# Fitting a nanobody to the strands and loops of PyrR

How can a binder cover exposed hydrophobic side chains while accommodating the charges of both signs around them? This site on the bifunctional protein PyrR, from an Elusimicrobiota bacterium, sets that problem for a nanobody. All structures and effects on binding here come from computation, not experiment.

Target sequence: MKVILKKGQINKIIQTLAKKVVKKYKKLDNLVIIGIHTNGVYIAQRLIEMIKKLKNKTIKLGYLDITFYRDDIGYRKVIQQPKETKIDFDINEKDVLLVDDVLYTGRTIRAAMEQILELGRPKSISVLVLIDRGLRELPIYAEFVGKKIKTTPNQQIELFLKETNGNDTIVLYNKK

Starting nanobody: EVQLVESGGGLVQAGGSLRLSCVASGITLKDNYNAWYRQPPGNERDWVATIVDDETDYADSVKGRFTVSRDNAKNTLYLQMNSLEPEDTATYYCWDALDKIWGQGTLVTVSS

Backbone model:
């Protein structure tokens, strides 16, 4: 395994993303953030806390579970249990910022967009990811990217975050 | 069979030292993400230390007192614990990220 990001680097990247988000959205009152379970939720929570520090605004947070549509479901030895989807606010005419940890094929983001569009008619949907690893299979991009890392299909990116592991480390390794 | 087996726990006076070992079988620790966690009585499991790519990191509460290391020839993860405090009383677990497995734990009790 190779360490590609540590706690201090991750914190700085999320700070930079927060600054870009507040610059993009002049009317923060219309912004809502939806994190994709599991790591996308933690990244979204950190992003919201940094936006509050920058602009003294509290952004509404939703949680989205797309367990059956995840890019890596075919590689798991144990099928992950679904988590709770919780979006208890109106998304009609809102600017929706969809947050995930890694952008890979685009299939996870497509599934998340489809579920959001079943809930209403947002004004816009934008995507923020911590890492873009390339290898897109769909015409899907993230407007906000923390770090671009060119990878091969034989490689895995795995996030060990404080919320689940007590410490922030992101690693790159070859499968098997 | 894939296993992690911790040892070296016990009763120790405050200010004392212990060395914990975690022997791996059925997997190789080299080039892997390994960590020590601890679970104080009646509390949740807390992160203690990590070793990955020969880089180490520590929880603030143990920094400067604990040292994580790995002996690849013995396929063993170590935790050297110095200047032990009663707050260090816990069951200590080793963890392997690649195979997502835990050891059984070894109890450390630090008396005042």

Numbering is sequential along each chain, not by an antibody scheme. Each step changes the parent, the best nanobody so far, and is compared with it.

## The CDR3 and CDR2 contacts

Binder Leu98, in CDR3, rests against target Met1 and Tyr173. What does Leu98→Asp do? Predicted affinity decreases sharply, and the binder cannot be placed reliably. A short, charged side chain probably suits this hydrophobic patch poorly.

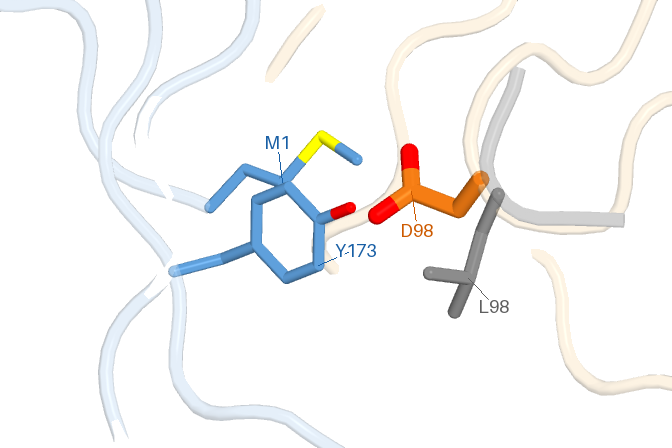
Leu98→Asp overlaid on the parent's pose, with the old side chain gray, the new one orange, and target Met1 and Tyr173 blue. Here and below, any dashes link polar atoms that lie close in one sampled model; the text follows the consensus of the predictions, so the two can differ.

In CDR2, Val52 contacts target Met1 and Val3, while binder Asp53 grazes the target's first three residues. What follows from Val52→Arg with Asp53→Ile? The pair scores far below the parent, with no dependable binding geometry. Putting a charge into valine's nonpolar contact may be costly, but either change could be responsible.

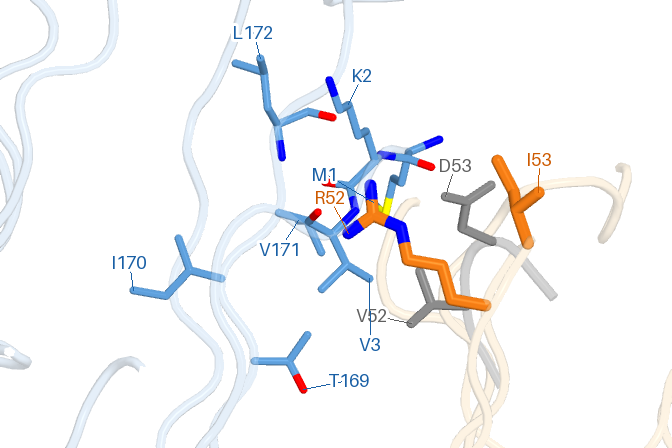
Val52→Arg and Asp53→Ile overlaid on the parent's pose, near target Met1, Lys2 and Val3.

CDR3's Ala97 lies against target Phe160. How does Ala97→Gly fare? Computed binding goes up, and this becomes the parent. Glycine only brushes target Glu158 and Phe160, binder Glu55 gains contact with target Val3, and binder Asp31 loses its backbone hydrogen bond to target Met1. Removing the methyl group may let the loop settle more comfortably.

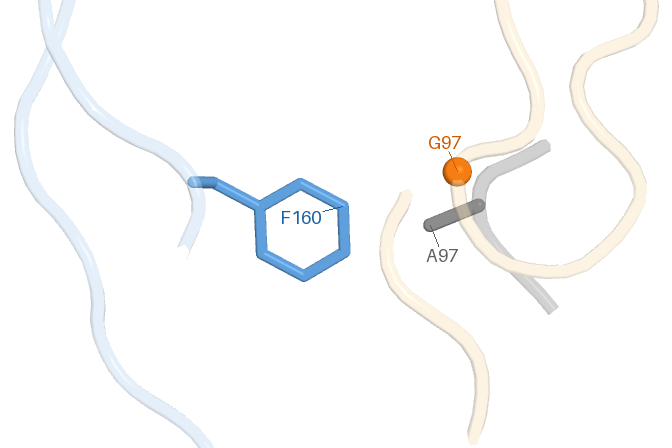
Ala97→Gly beside target Phe160.

Binder Glu55 also forms a salt bridge with target Lys6, which binder Thr56 skims. What about Glu55→Asp with Thr56→Ile? Predicted affinity increases, and both are kept. Asp55 retains the bridge and lies against target Val3 and Lys6, while Ile56 stays peripheral. Binder Asp57 trades its hydrogen bond with target Asn167 for a bridge to that same lysine. The shorter acid may help gather negative charge there, though neither change is isolated.

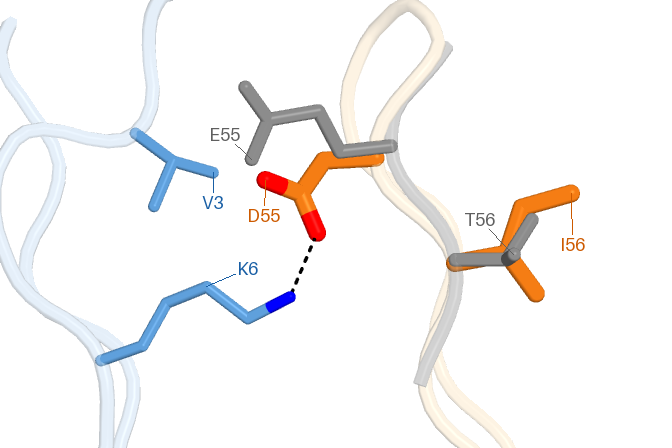
Glu55→Asp and Thr56→Ile beside target Val3 and Lys6.

## Around the target's chain ends

CDR1's Tyr33 covers target Met1, Phe160 and Thr169, whereas CDR3's Asp99 has no lasting partner. What comes of Tyr33→Leu with Asp99→Tyr? The predicted effect is strongly negative. No trustworthy pose emerges, so contacts cannot show which change matters.

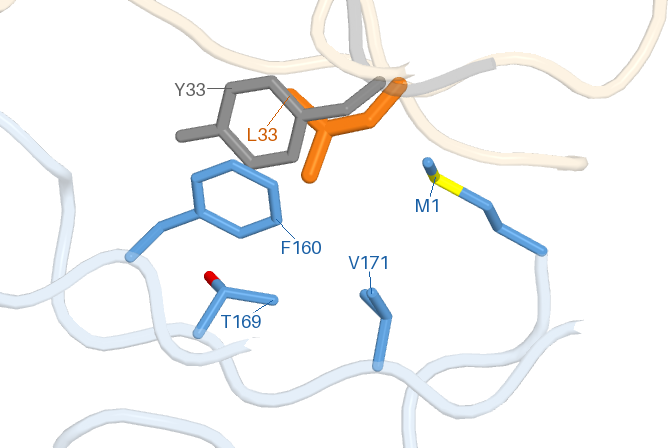
Tyr33→Leu near target Met1, Phe160 and Thr169.

What happens when Val52→Met lengthens the side chain facing target Met1 and Val3? Computed binding goes down steeply. Methionine keeps those contacts and reaches target Lys2, but binder Asp55 loses touch with target Val3. The extra length may disturb CDR2's fit.

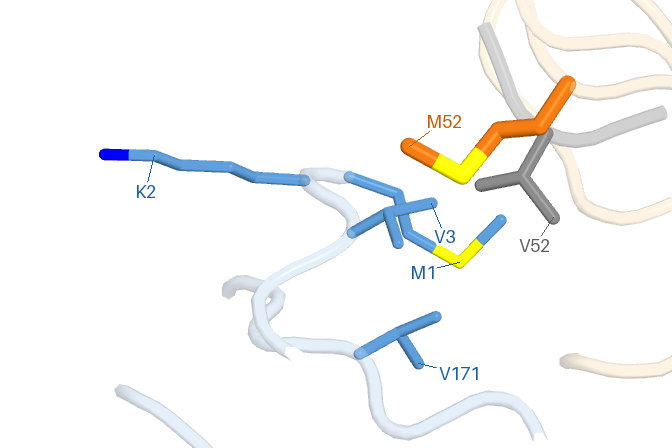
Val52→Met beside target Met1, Lys2 and Val3.

How does Leu98→Tyr fare where leucine meets target Met1 and Tyr173? Predicted affinity is essentially unchanged, so the parent stays. Tyrosine keeps both contacts and adds target Lys176, and binder Asp31 regains its backbone bond. Either side chain seems to cover the patch adequately.

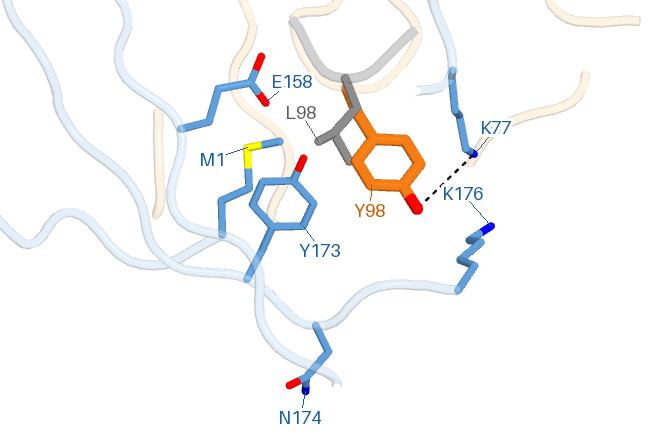
Leu98→Tyr near target Met1, Tyr173 and Lys176.

Suppose that same Leu98→Tyr comes with Asp53→Asn, replacing a CDR2 acid that only grazes target Met1: what then? This design is predicted to bind more tightly and becomes the parent. Asn53 hydrogen-bonds to the backbone of target Met1, Tyr98 to that of target Lys176, and binder Asp31's bond returns. Since tyrosine alone is neutral, the gain likely depends on asparagine, whose amide can donate a hydrogen bond, perhaps with tyrosine's help.

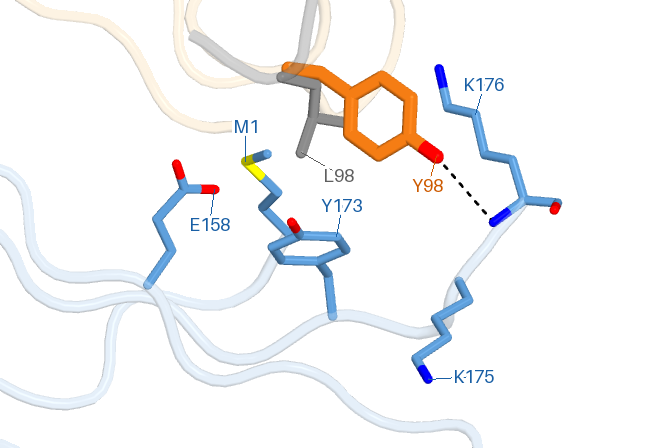
Leu98→Tyr among target Met1, Tyr173, Lys175 and Lys176.

## The surface around target Phe160

Binder Tyr33 now contacts target Phe160 and Thr169, and binder Ile56 skims target Lys6. What do Tyr33→Leu and Ile56→Thr do? They score about level with the parent and are not kept. Leucine preserves both contacts, Thr56's backbone hydrogen-bonds to target Lys6, and binder Asp57 switches back to target Asn167. Leucine can apparently replace the ring here, unless the changes offset each other.

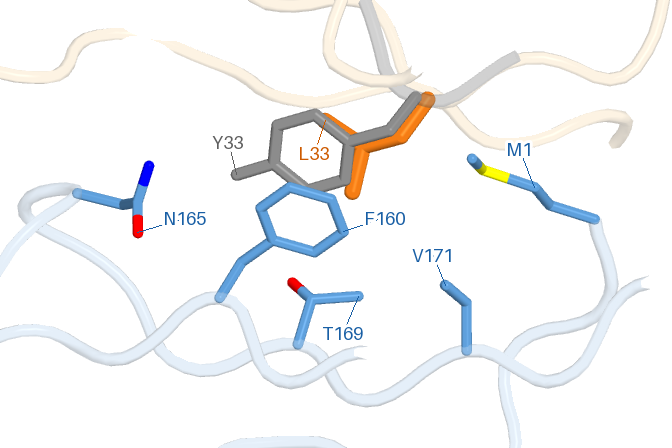
Tyr33→Leu beside target Phe160 and Thr169.

Binder Gly97 hardly reaches target Glu158 and Phe160. What is the effect of Gly97→Tyr? Predicted affinity decreases greatly. The ring contacts both, plus target Met1 and Tyr173, and makes hydrogen bonds, while binder Asp99 pairs with target Lys176. However, binder Lys100 loses its salt bridge to target Glu158, and binder Val52 leaves target Met1. Bulk here seems to displace more valuable interactions.

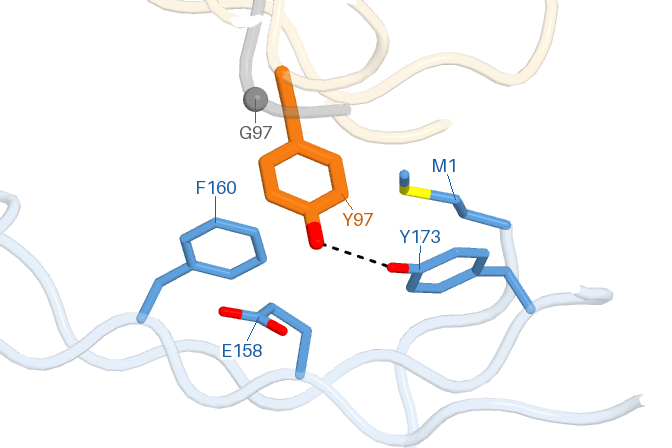
Gly97→Tyr among target Met1, Glu158, Phe160 and Tyr173.

And Gly97→Asn at that lightly touching position, with Asp57→Glu at a CDR2 bridge to target Lys6? The pair scores far below the parent. Asn97 meets target Phe160 and hydrogen-bonds to target Glu158, while Glu57 abandons the bridge for target Asn167. Crowding at 97, the lost charge pair, or both may be responsible.

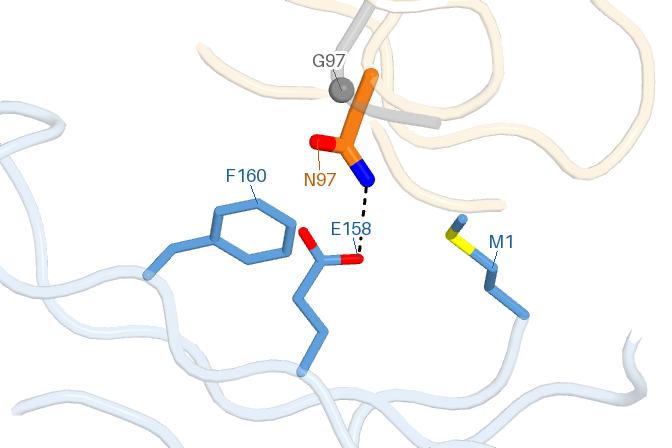
Gly97→Asn near target Glu158 and Phe160.

## The flanks at target Tyr173 and Lys6

Binder Tyr98 spans target Met1, Tyr173 and Lys176, bonding to the lysine's backbone. What does Tyr98→Arg bring? Computed binding holds about steady, and the parent stays. Arginine covers the same residues and hydrogen-bonds to target Asn174's backbone. Its reach may compensate for the like charge of target Lys176 nearby.

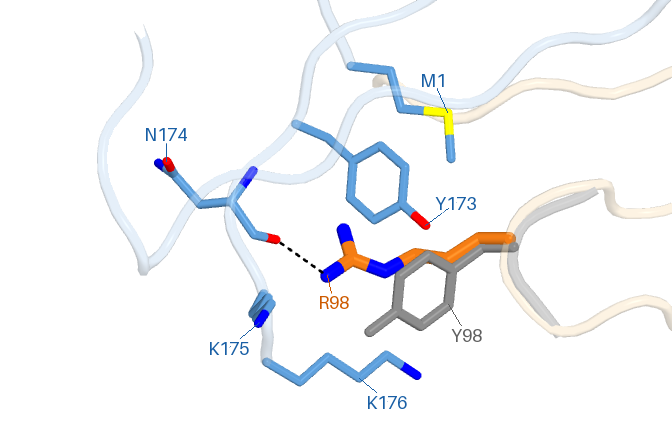
Tyr98→Arg beside target Met1, Tyr173, Asn174 and Lys176.

What if that tyrosine undergoes Tyr98→Lys, alongside Asp31→Ile where CDR1's backbone bonds to target Met1? The variant is predicted to bind much more weakly. Lys98 retains only target Met1, and Ile31 loses the backbone bond. Either loss could contribute.

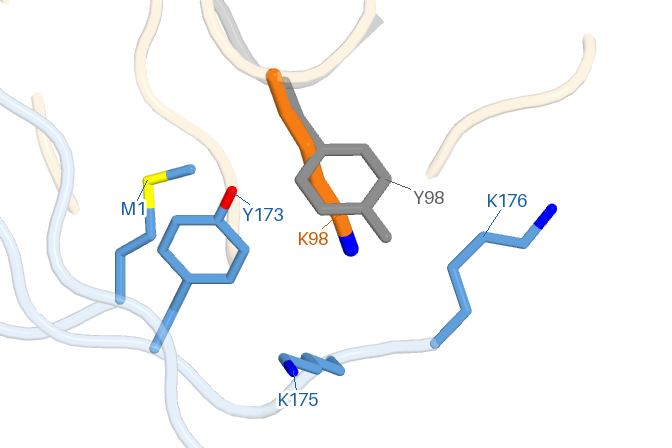
Tyr98→Lys near target Met1, Tyr173 and Lys176.

Binder Asp55 and Asp57 both pair with target Lys6. How do Asp55→Tyr and Asp57→Tyr fare together? Computed binding goes down sharply. Tyr55 still lies against target Val3 and Lys6, but Tyr57 makes only glancing contacts, and both salt bridges vanish. Neutral rings probably cannot replace that charge pairing.

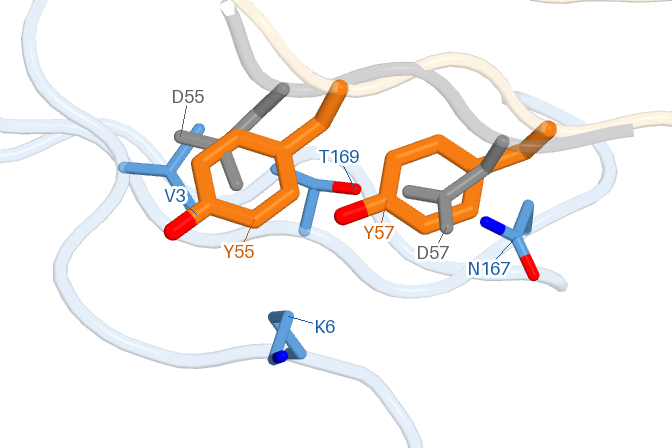
Asp55→Tyr and Asp57→Tyr near target Val3, Lys6, Asn167 and Thr169.

Tyr33→Arg replaces the ring on target Phe160 and Thr169, and Asp57→Gly replaces a partner of target Lys6. What results? The predicted effect is large and negative, and the binder's placement becomes uncertain. Burying a charge and removing a salt bridge are both plausible causes.

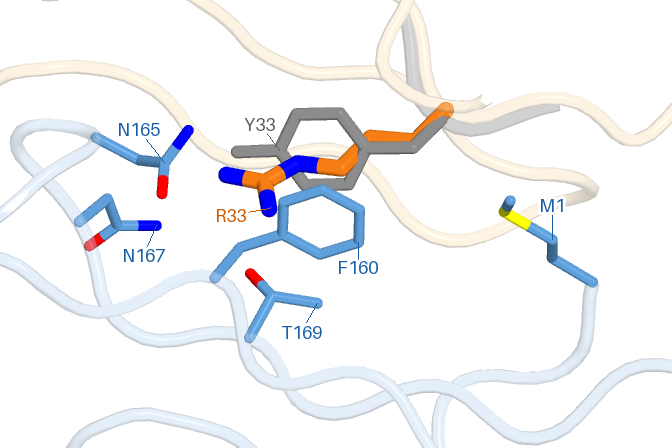
Tyr33→Arg overlaid on the parent's pose, near target Phe160 and Thr169.

What does Tyr98→Gly do at the contact with target Met1, Tyr173 and Lys176? Predicted affinity decreases. Glycine merely brushes the methionine, suggesting that side-chain coverage of this patch contributes.

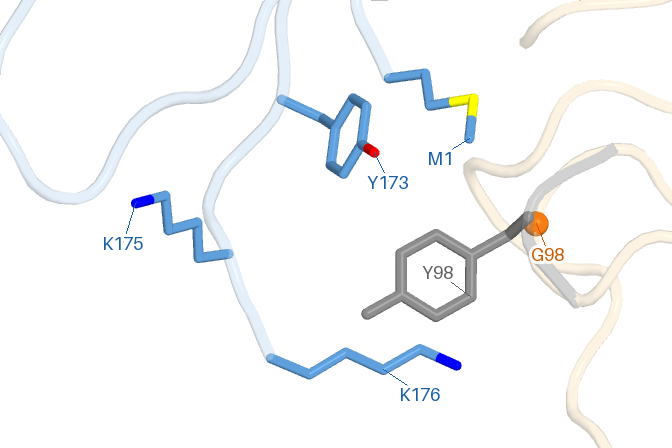
Tyr98→Gly beside target Met1, Tyr173 and Lys176.

## CDR1 and CDR2 together

Binder Asn32 hydrogen-bonds to target Lys176, and binder Asn53 to target Met1's backbone. What follows from Asn32→Trp with Asn53→Leu? This step scores far below the parent. Both new side chains contact target Met1, and tryptophan reaches target Tyr173, but both hydrogen bonds disappear, as does binder Asp31's. Nonpolar contact appears a poor substitute for that polar network.

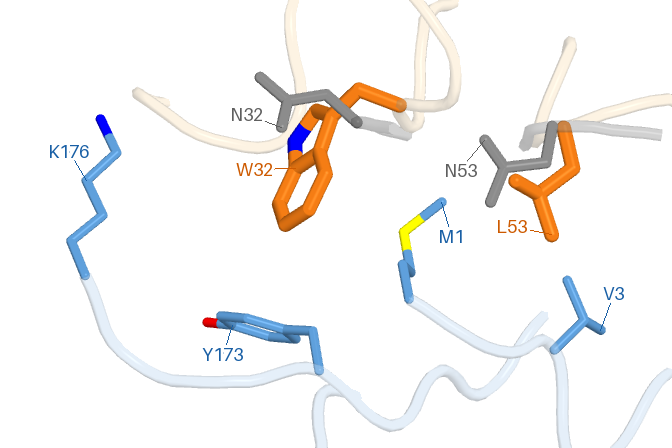
Asn32→Trp and Asn53→Leu near target Met1, Val3, Tyr173 and Lys176.

How does Tyr33→Leu, at target Phe160 and Thr169, combine with Asp55→Glu, at target Val3 and Lys6? Predicted affinity decreases steeply, leaving no reliable pose to inspect. Leucine's earlier tolerance casts suspicion on the longer acid, but leucine's effect may depend on its neighbours.

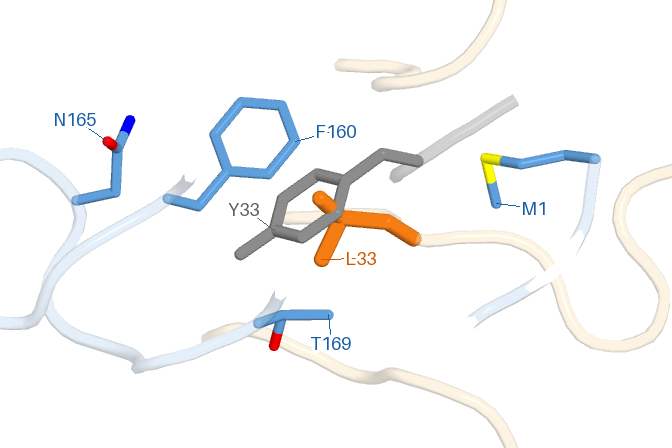
Tyr33→Leu near target Met1, Phe160 and Thr169.

## The whole interface

The best design carries Asp53→Asn, Glu55→Asp, Thr56→Ile, Ala97→Gly and Leu98→Tyr. It is predicted to bind far more tightly than the start, with a confidently modelled interface.

Final nanobody: EVQLVESGGGLVQAGGSLRLSCVASGITLKDNYNAWYRQPPGNERDWVATIVNDDIDYADSVKGRFTVSRDNAKNTLYLQMNSLEPEDTATYYCWDGYDKIWGQGTLVTVSS

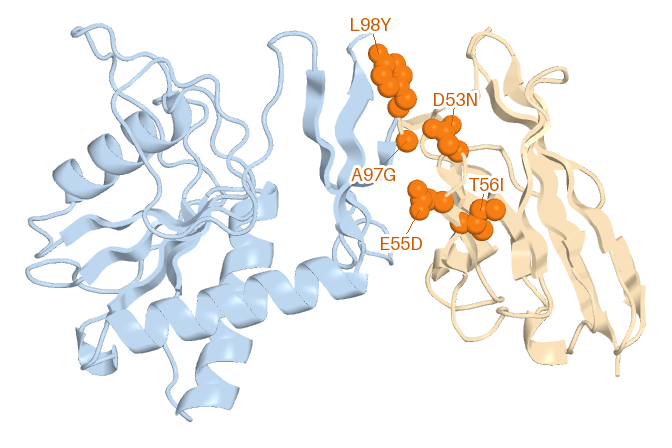
The final complex, with the target pale blue, the binder pale orange, and side chains that differ from the start as orange spheres.

The predictions favor aspartates at binder positions 55 and 57 facing target Lys6, and binder Lys100 opposite target Glu158. At the target's chain ends, they favor the binder's compact Val52, hydrogen bonds from Asn53, Asn32 and the Asp31 backbone, and a sizeable side chain at 98, such as tyrosine or arginine.

Binder Tyr33 and Trp95 cover target Phe160, with glycine preferred at 97, while framework Tyr37 and Trp47 meet the target's Asn165–Asn167 loop. The roles of binder positions 37, 47, 95 and 100 rest on modelled contacts alone.

The predictions argue against bulk at 97, longer side chains at 52, and aspartate or glycine at 98. Paired changes also caution against trading salt bridges or hydrogen bonds for larger nonpolar groups.